User: What is the target?

Reply: It is a histidine kinase-like ATPase domain-containing protein from Streptomyces, possibly just one domain of it. The site is a largely hydrophobic set of strands with adjoining loops.

User: The binder is a nanobody, and both chains are numbered sequentially, without an antibody numbering scheme.

Target: MTNLLEAASPDARSMAQSGPGQLLIELDLSAKSIHHAKTIAMENVRLWGLDELAPDIGLSVAELLTNVMRHAAPAVEDGGLKAGHCLVQRVAGGVVVVVHDDDPGLPQERDADPDSVDGRGLILVRALAANVIVVPSPTGKDIVAVFMSPGPAAP

Starting binder: QVQLVESGGGLVQPGGSLRLSCAASGFTFSDYIMNWYRQVPGQGLEWVTSIDTAGSTNYADSVKGRFTVSRDNPKSTVSLQMNSLKPEDTGVYYCMALYYGSYIELHWGQGTQVTVSS

This is the structural model for those sequences.
Amino acid sequence: MTNLLEAASPDARSMAQSGPGQLLIELDLSAKSIHHAKTIAMENVRLWGLDELAPDIGLSVAELLTNVMRHAAPAVEDGGLKAGHCLVQRVAGGVVVVVHDDDPGLPQERDADPDSVDGRGLILVRALAANVIVVPSPTGKDIVAVFMSPGPAAP
Amino acid sequence: QVQLVESGGGLVQPGGSLRLSCAASGFTFSDYIMNWYRQVPGQGLEWVTSIDTAGSTNYADSVKGRFTVSRDNPKSTVSLQMNSLKPEDTGVYYCMALYYGSYIELHWGQGTQVTVSS
């Protein structure tokens, strides 16, 4: 679907663009919009015939976007929400989820404070994904989570 | 045609060592992040280690200190040195190549069996 969801929701904007094996979600980050992004991601993964991956991908999308939301300095933009970007792309034998984070700092999993939501969220994603890769970029970093079903998909 | 071919698997006693190799062809090897995964009977696919395009490495906690990944870009190979092997390391080991740039692409090898048993 190339038609965007109506952006007329006054509280939070979100736009999803779906193509063959690819879903791009752009949203104003909030608990509500992140929940919608999770739902849309799970629905698209199921449409691609990858139902077994959908729950883990949905949960990981939510955790990664929540992590980005919390890294932002929300007090810096009085009344504004930080923009979020999430790509879900079908690849050979699986799905890759990419979330952009303007913070160039590398995620730290070591001894994540049990009381820290950021630390627990990334630990959860690494437990669900086959791998989590951090790719530096000029505007921060991309968190790349790989979800695979390699058995029969491997030739 | 893209190919990844693993070799070096076999039967080894606990505490022993093996060196796996993955030979790549059909793509520009140095542009890919190289990965090792394993499939343990009764469990899903488990990530073991990665080595990125700059040679930076990362390991699953279960293998840290025992396994070492390396790459040889001129030979288009990635290797996995496995020391102090345990029965729980038994499984089929897969090489995976990941391109992350203007697009995302993955390639999988056929796998090589590693069996750690007395």

How firm is the evidence?

Reply: Every structure and every shift in binding here is computed, and none is confirmed by measurement. The starting binder has no reliably predicted position on the target.

User: Which way does predicted affinity move with Ile104Phe, in the binder's CDR3 loop?

Reply: Downward. A branched aliphatic side chain becomes a flat aromatic ring. Neither version docks convincingly, so contacts cannot explain the drop.

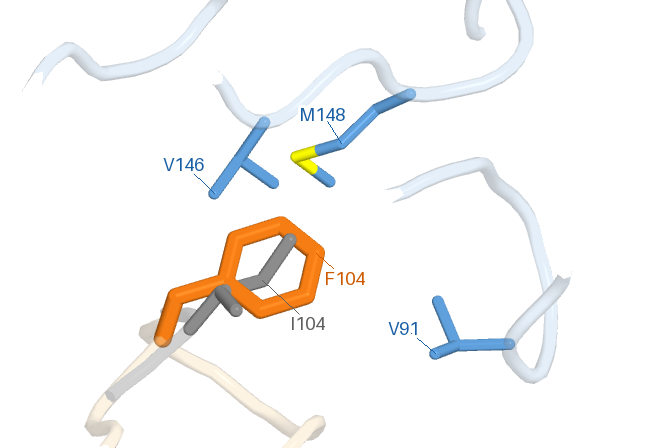
Ile104Phe near target Val91, Val146 and Met148, with the old binder laid onto the new pose, the old side chain gray, the new one orange and target residues blue. In every panel, a dashed line is a polar contact in that particular model; the discussion ignores those that don't recur across predictions.

User: Would Ile104Pro with Leu106Tyr, both in CDR3, likely compromise the binder's hold?

Reply: Yes, the predicted hold weakens. Proline restricts the backbone and tyrosine adds bulk, but the pose stays uncertain, and this mutant cannot separate their effects.

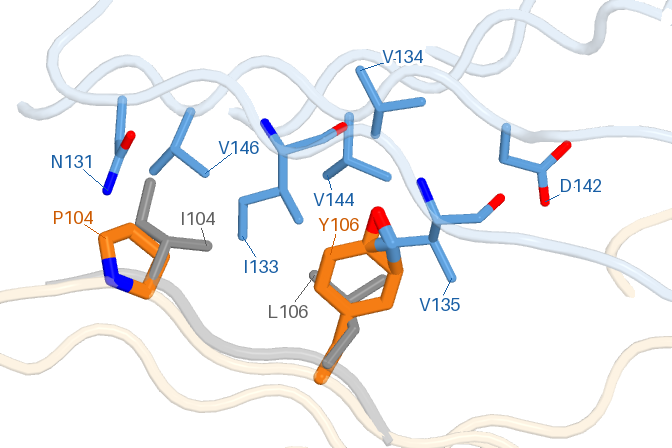
Ile104Pro and Leu106Tyr, overlaid on the new pose, with target residues including Ile133, Val135 and Val144.

User: Does Leu106Tyr alone compromise predicted binding relative to the best design so far?

Reply: Yes, it does. The larger, more polar side chain is unfavorable even without the proline, though there is no dependable interface to show why.

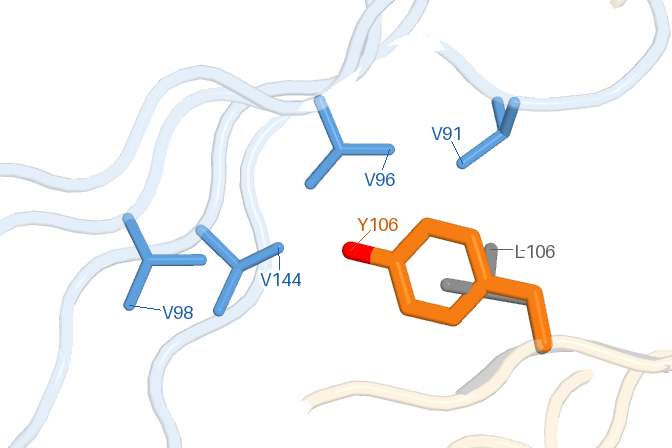
Leu106Tyr, overlaid on the new pose, with target Val91, Val96, Val98 and Val144.

User: Where does affinity go with Asp52Phe, in CDR2?

Reply: It is predicted to stay about level. Trading a negative charge for a hydrophobic ring leaves the binder's placement unresolved.

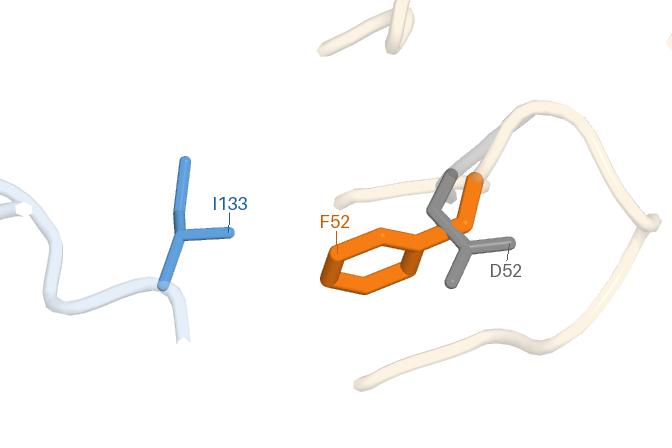
Asp52Phe with target Ile133.

User: Would Tyr100Phe, in CDR3, loosen the hold?

Reply: Probably, according to the prediction. The swap removes only a hydroxyl, but without a settled pose, no partner can be assigned to that group.

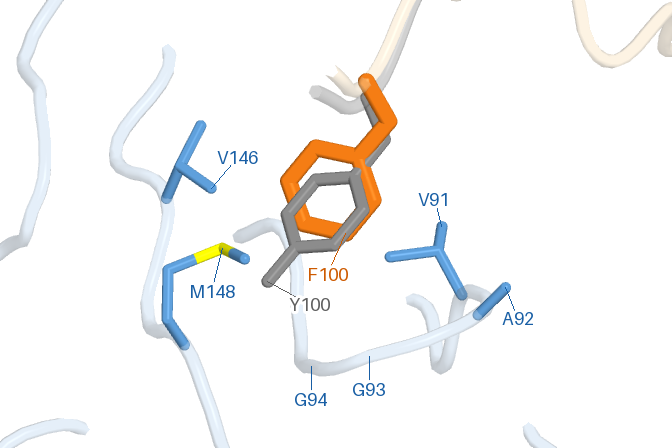
Tyr100Phe, overlaid on the new pose, with target residues including Val91, Val146 and Met148.

User: Does Ile104Trp set predicted binding back?

Reply: Yes. Docking remains uncertain, but both aromatic replacements fare worse than isoleucine, suggesting that this CDR3 position dislikes large rings.

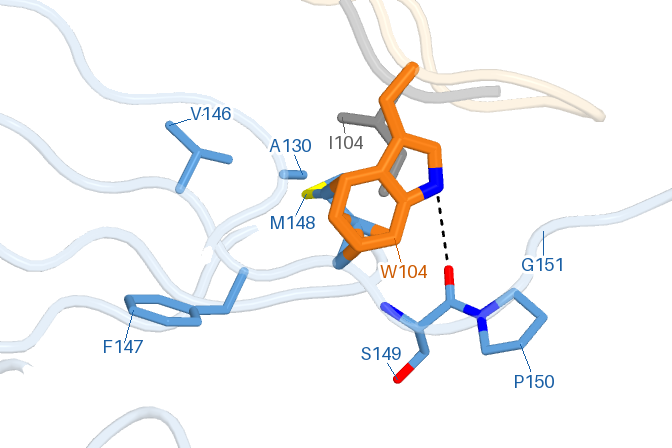
Ile104Trp, overlaid on the new pose, with target residues including Ala130, Val146 and Met148.

User: In which direction does Ser50Lys, in CDR2, move affinity?

Reply: Downward, in the model. A long, positively charged side chain may suit this hydrophobic site poorly, although there are no trustworthy contacts to check that against.

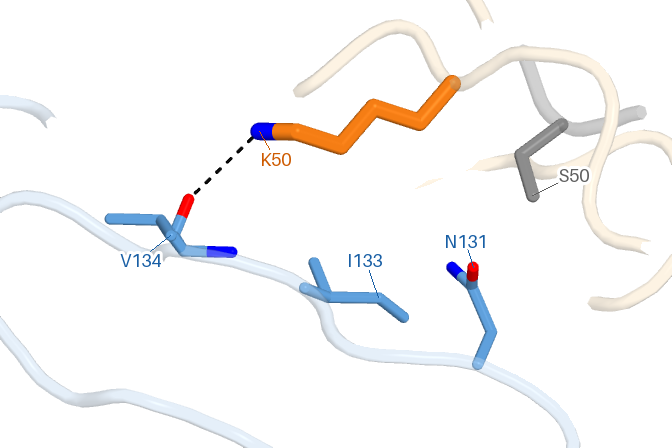
Ser50Lys with target Asn131, Ile133 and Val134.

User: Is Leu98Ser, near the start of CDR3, likely to compromise the hold?

Reply: Yes, a looser hold is expected. Small, polar serine might support the loop less well than leucine, but neither version settles on the target, so the cause is unclear.

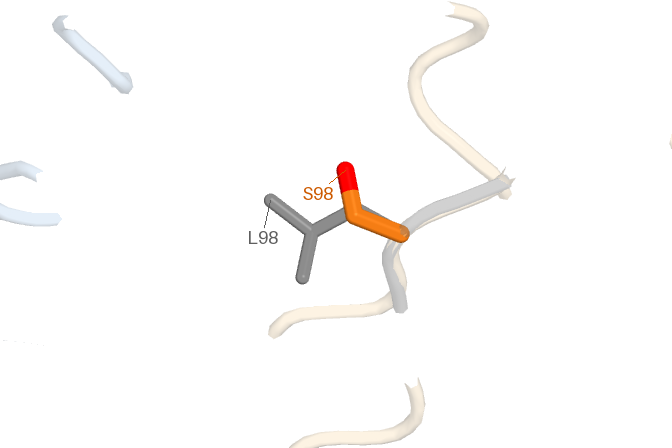
Leu98Ser, overlaid on the new pose, with no target residue close enough to draw.

User: Does Tyr100His compromise binding?

Reply: Yes, it is predicted to. Histidine offers a smaller, more polar ring, and the pose remains doubtful. No swap has displaced the starting sequence as the best design so far.

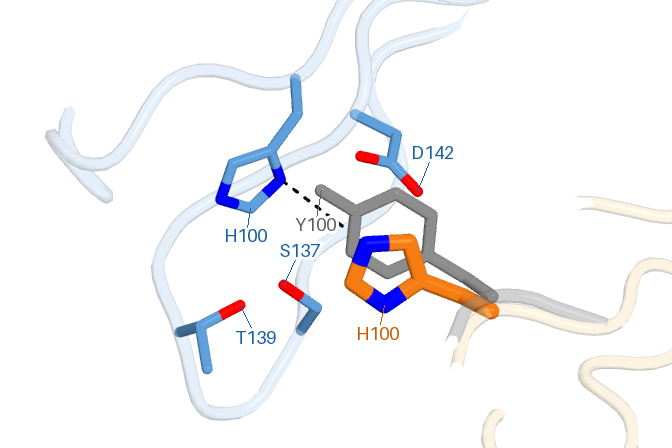
Binder swap Tyr100His, overlaid on the new pose, with the target's His100, Ser137, Thr139 and Asp142.

User: Which way does affinity move with Ser102Gly, in CDR3?

Reply: Upward, by prediction, and the binder now adopts a credible pose. Gly102 itself makes no lasting contact with the target. Glycine allows backbone angles that serine disfavors, so it may let the loop present its neighbors better. The swap is carried forward.

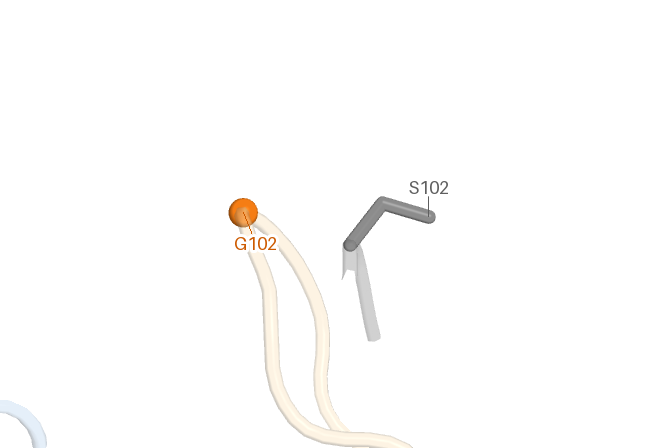
Ser102Gly, with no target residue close enough to draw.

User: Would Tyr103Phe, next door, weaken the hold?

Reply: Unlikely; the predicted hold tightens. Tyr103 only grazes target Gln22 and Gln89, whereas Phe103 rests against Gln89. Losing the hydroxyl may let the ring sit closer. This mutant becomes the best design so far.

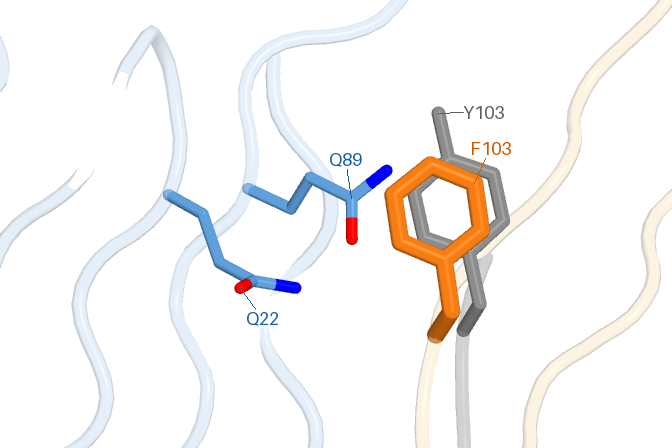
Tyr103Phe with target Gln22 and Gln89.

User: With Gly102 and Phe103 in place, does Tyr100Phe compromise binding?

Reply: Yes, the predicted loss is large. Tyr100 lies against target Val98, Val135, Asp142 and Val144, and with phenylalanine the binder no longer docks reliably. Since the ring survives, the hydroxyl seems important here, perhaps as a partner for Asp142.

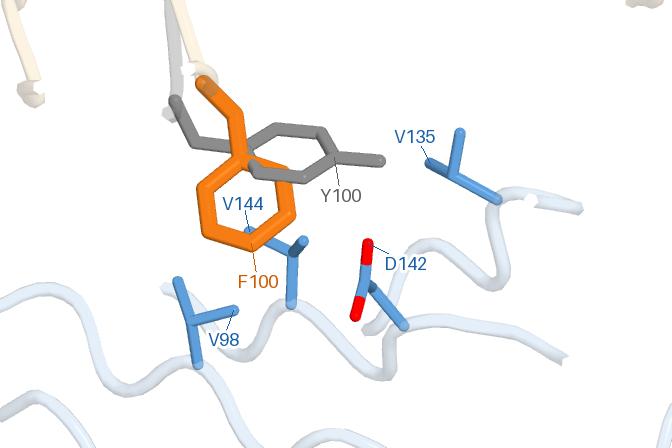
Tyr100Phe, overlaid on the earlier pose, with target Val98, Val135, Asp142 and Val144.

User: What does Tyr100Thr do to affinity?

Reply: The predicted affinity falls steeply, and the pose again becomes uncertain. Threonine has a hydroxyl but is probably too short to span the same valines and Asp142, which this version of the binder seems to depend on. Tyr100 stays.

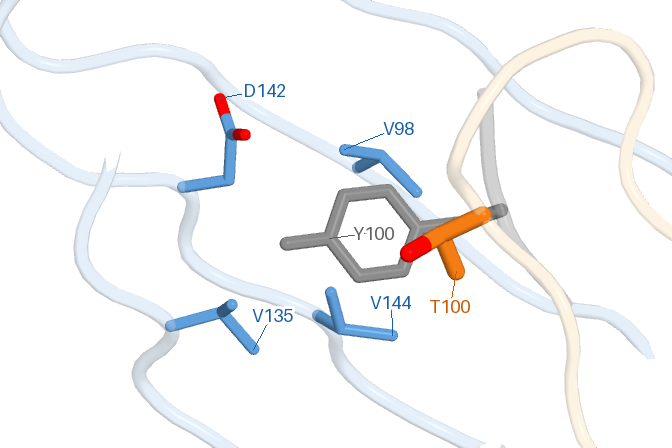
Tyr100Thr, overlaid on the earlier pose, with target Val98, Val135, Asp142 and Val144.

User: Would Asp52Leu, in CDR2, compromise the hold?

Reply: Unlikely; it is expected to tighten. Asp52 has no consistent partner, while Leu52 nestles against target Ile133 and Val135. An aliphatic side chain suits those nonpolar residues, which plausibly outweighs the accompanying loss of binder Phe103's contact with target Gln89. Leu52 is kept.

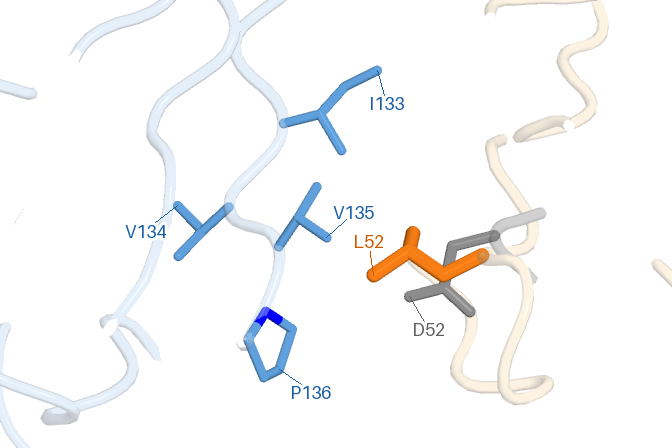
Asp52Leu with target Ile133, Val134, Val135 and Pro136.

User: Does Leu52Phe compromise binding relative to that design?

Reply: Yes, severely, in the prediction. Leucine's fit against target Ile133 and Val135 gives way to an unresolved pose. Phenylalanine also brought no gain over aspartate earlier, so shape appears to matter as well as hydrophobicity.

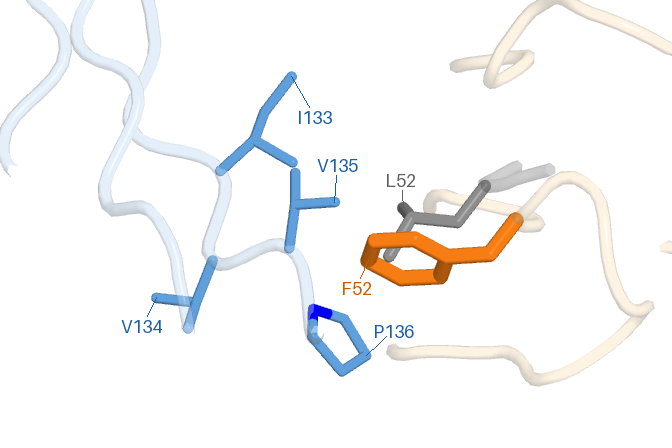
Leu52Phe with target Ile133, Val134, Val135 and Pro136.

User: Where does Ala54Ser, also in CDR2, take affinity?

Reply: Nowhere much; the prediction is about the same. Neither small side chain engages the target consistently. Binder framework residue Gln39 loses its contact with target Ala153, at no evident cost. Ala54 stays.

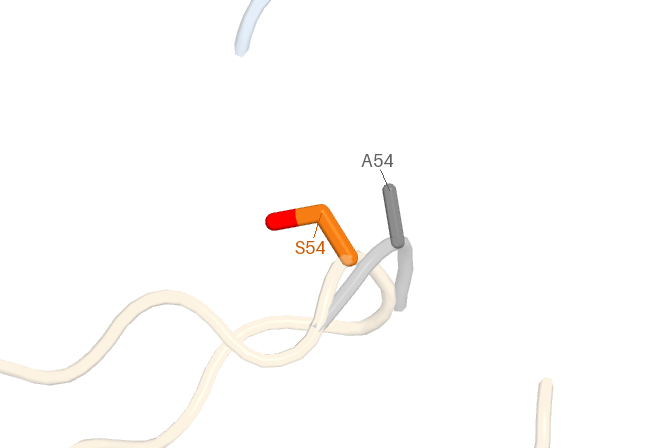
Ala54Ser, with no target residue close enough to draw.

User: Would Tyr100Thr together with Leu106Val, both in CDR3, weaken the hold?

Reply: Unlikely; the modelled hold tightens, and both swaps are carried forward. Tyr100 lies against target Val98, Val135 and Val144 and hydrogen-bonds to Asp142, whereas Thr100 keeps only Val144. Val106 meets target Val91, as leucine does. Elsewhere, binder Tyr37 gains target Met148, Phe103 gains Leu87 and Trp108 gains Ala92, while Gln39 loses Ala153.

The smaller side chains may let the binder settle differently, bringing more framework to bear. Neither swap can take the credit alone. This mutant differs from the earlier Tyr100Thr mutant by both Leu52 and Val106, so either or both could be what makes threonine acceptable.

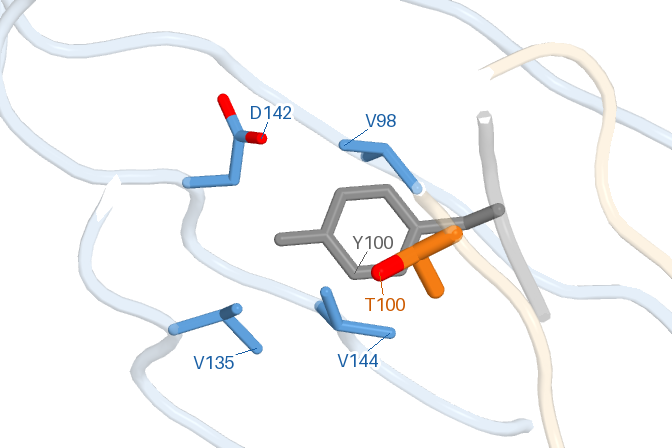
Tyr100Thr with target Val98, Val135, Asp142 and Val144.

User: Does Phe103Arg, in CDR3, compromise binding?

Reply: Yes, predicted binding weakens. Phe103 now lies across target Gln22, Leu87 and Gln89, while arginine retains only Gln89. A flexible, charged side chain probably covers this patch less well than a nonpolar ring, so Phe103 stays.

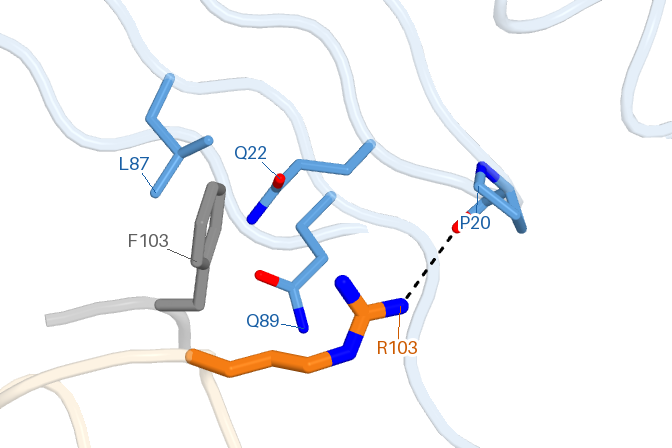
Phe103Arg with target Pro20, Gln22, Leu87 and Gln89.

User: Which design comes out best overall?

Reply: The one carrying Asp52Leu, Tyr100Thr, Ser102Gly, Tyr103Phe and Leu106Val. It is predicted to bind far better than the start, with a confidently modelled interface.

Final binder: QVQLVESGGGLVQPGGSLRLSCAASGFTFSDYIMNWYRQVPGQGLEWVTSILTAGSTNYADSVKGRFTVSRDNPKSTVSLQMNSLKPEDTGVYYCMALYTGGFIEVHWGQGTQVTVSS

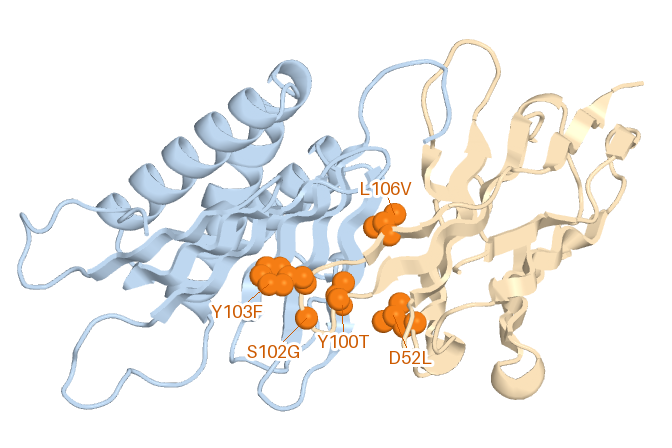
The whole final complex, with the target pale blue, the binder pale orange and side chains that differ from the start as orange spheres.

User: What does this target want from a binder?

Reply: The predictions favor mostly nonpolar side chains of moderate size. In CDR3, binder Ile104 lies against target Leu87, Gln89, Val91, Val96 and Val98, with a backbone hydrogen bond to Gln89. Beside it, the predictions favor phenylalanine at 103 and a flexible glycine at 102. Binder Val106 and Thr100, favored as a pair, meet target Val91 and Val144 respectively.

On the neighboring stretch of the target, Ile133 takes aliphatic side chains, binder Leu52 and CDR1's Ile33. Target Asn131 receives a hydrogen bond from binder Ser50 and contact from Trp47. The framework contributes further, though its residues are untested by swaps: binder Tyr37, Leu45 and Trp108 gather around target Met148, Trp108 also hydrogen-bonds to the backbone of Ala92, and Gln39 meets Pro152.

The predictions argue against phenylalanine at binder position 52 and arginine at 103. Less securely, because those poses are uncertain, they disfavor large rings at 104, tyrosine at 106, lysine at 50 and serine at 98. Position 100 depends on context: they favor keeping tyrosine in every single swap tried, and accept threonine only alongside Leu52 and Val106.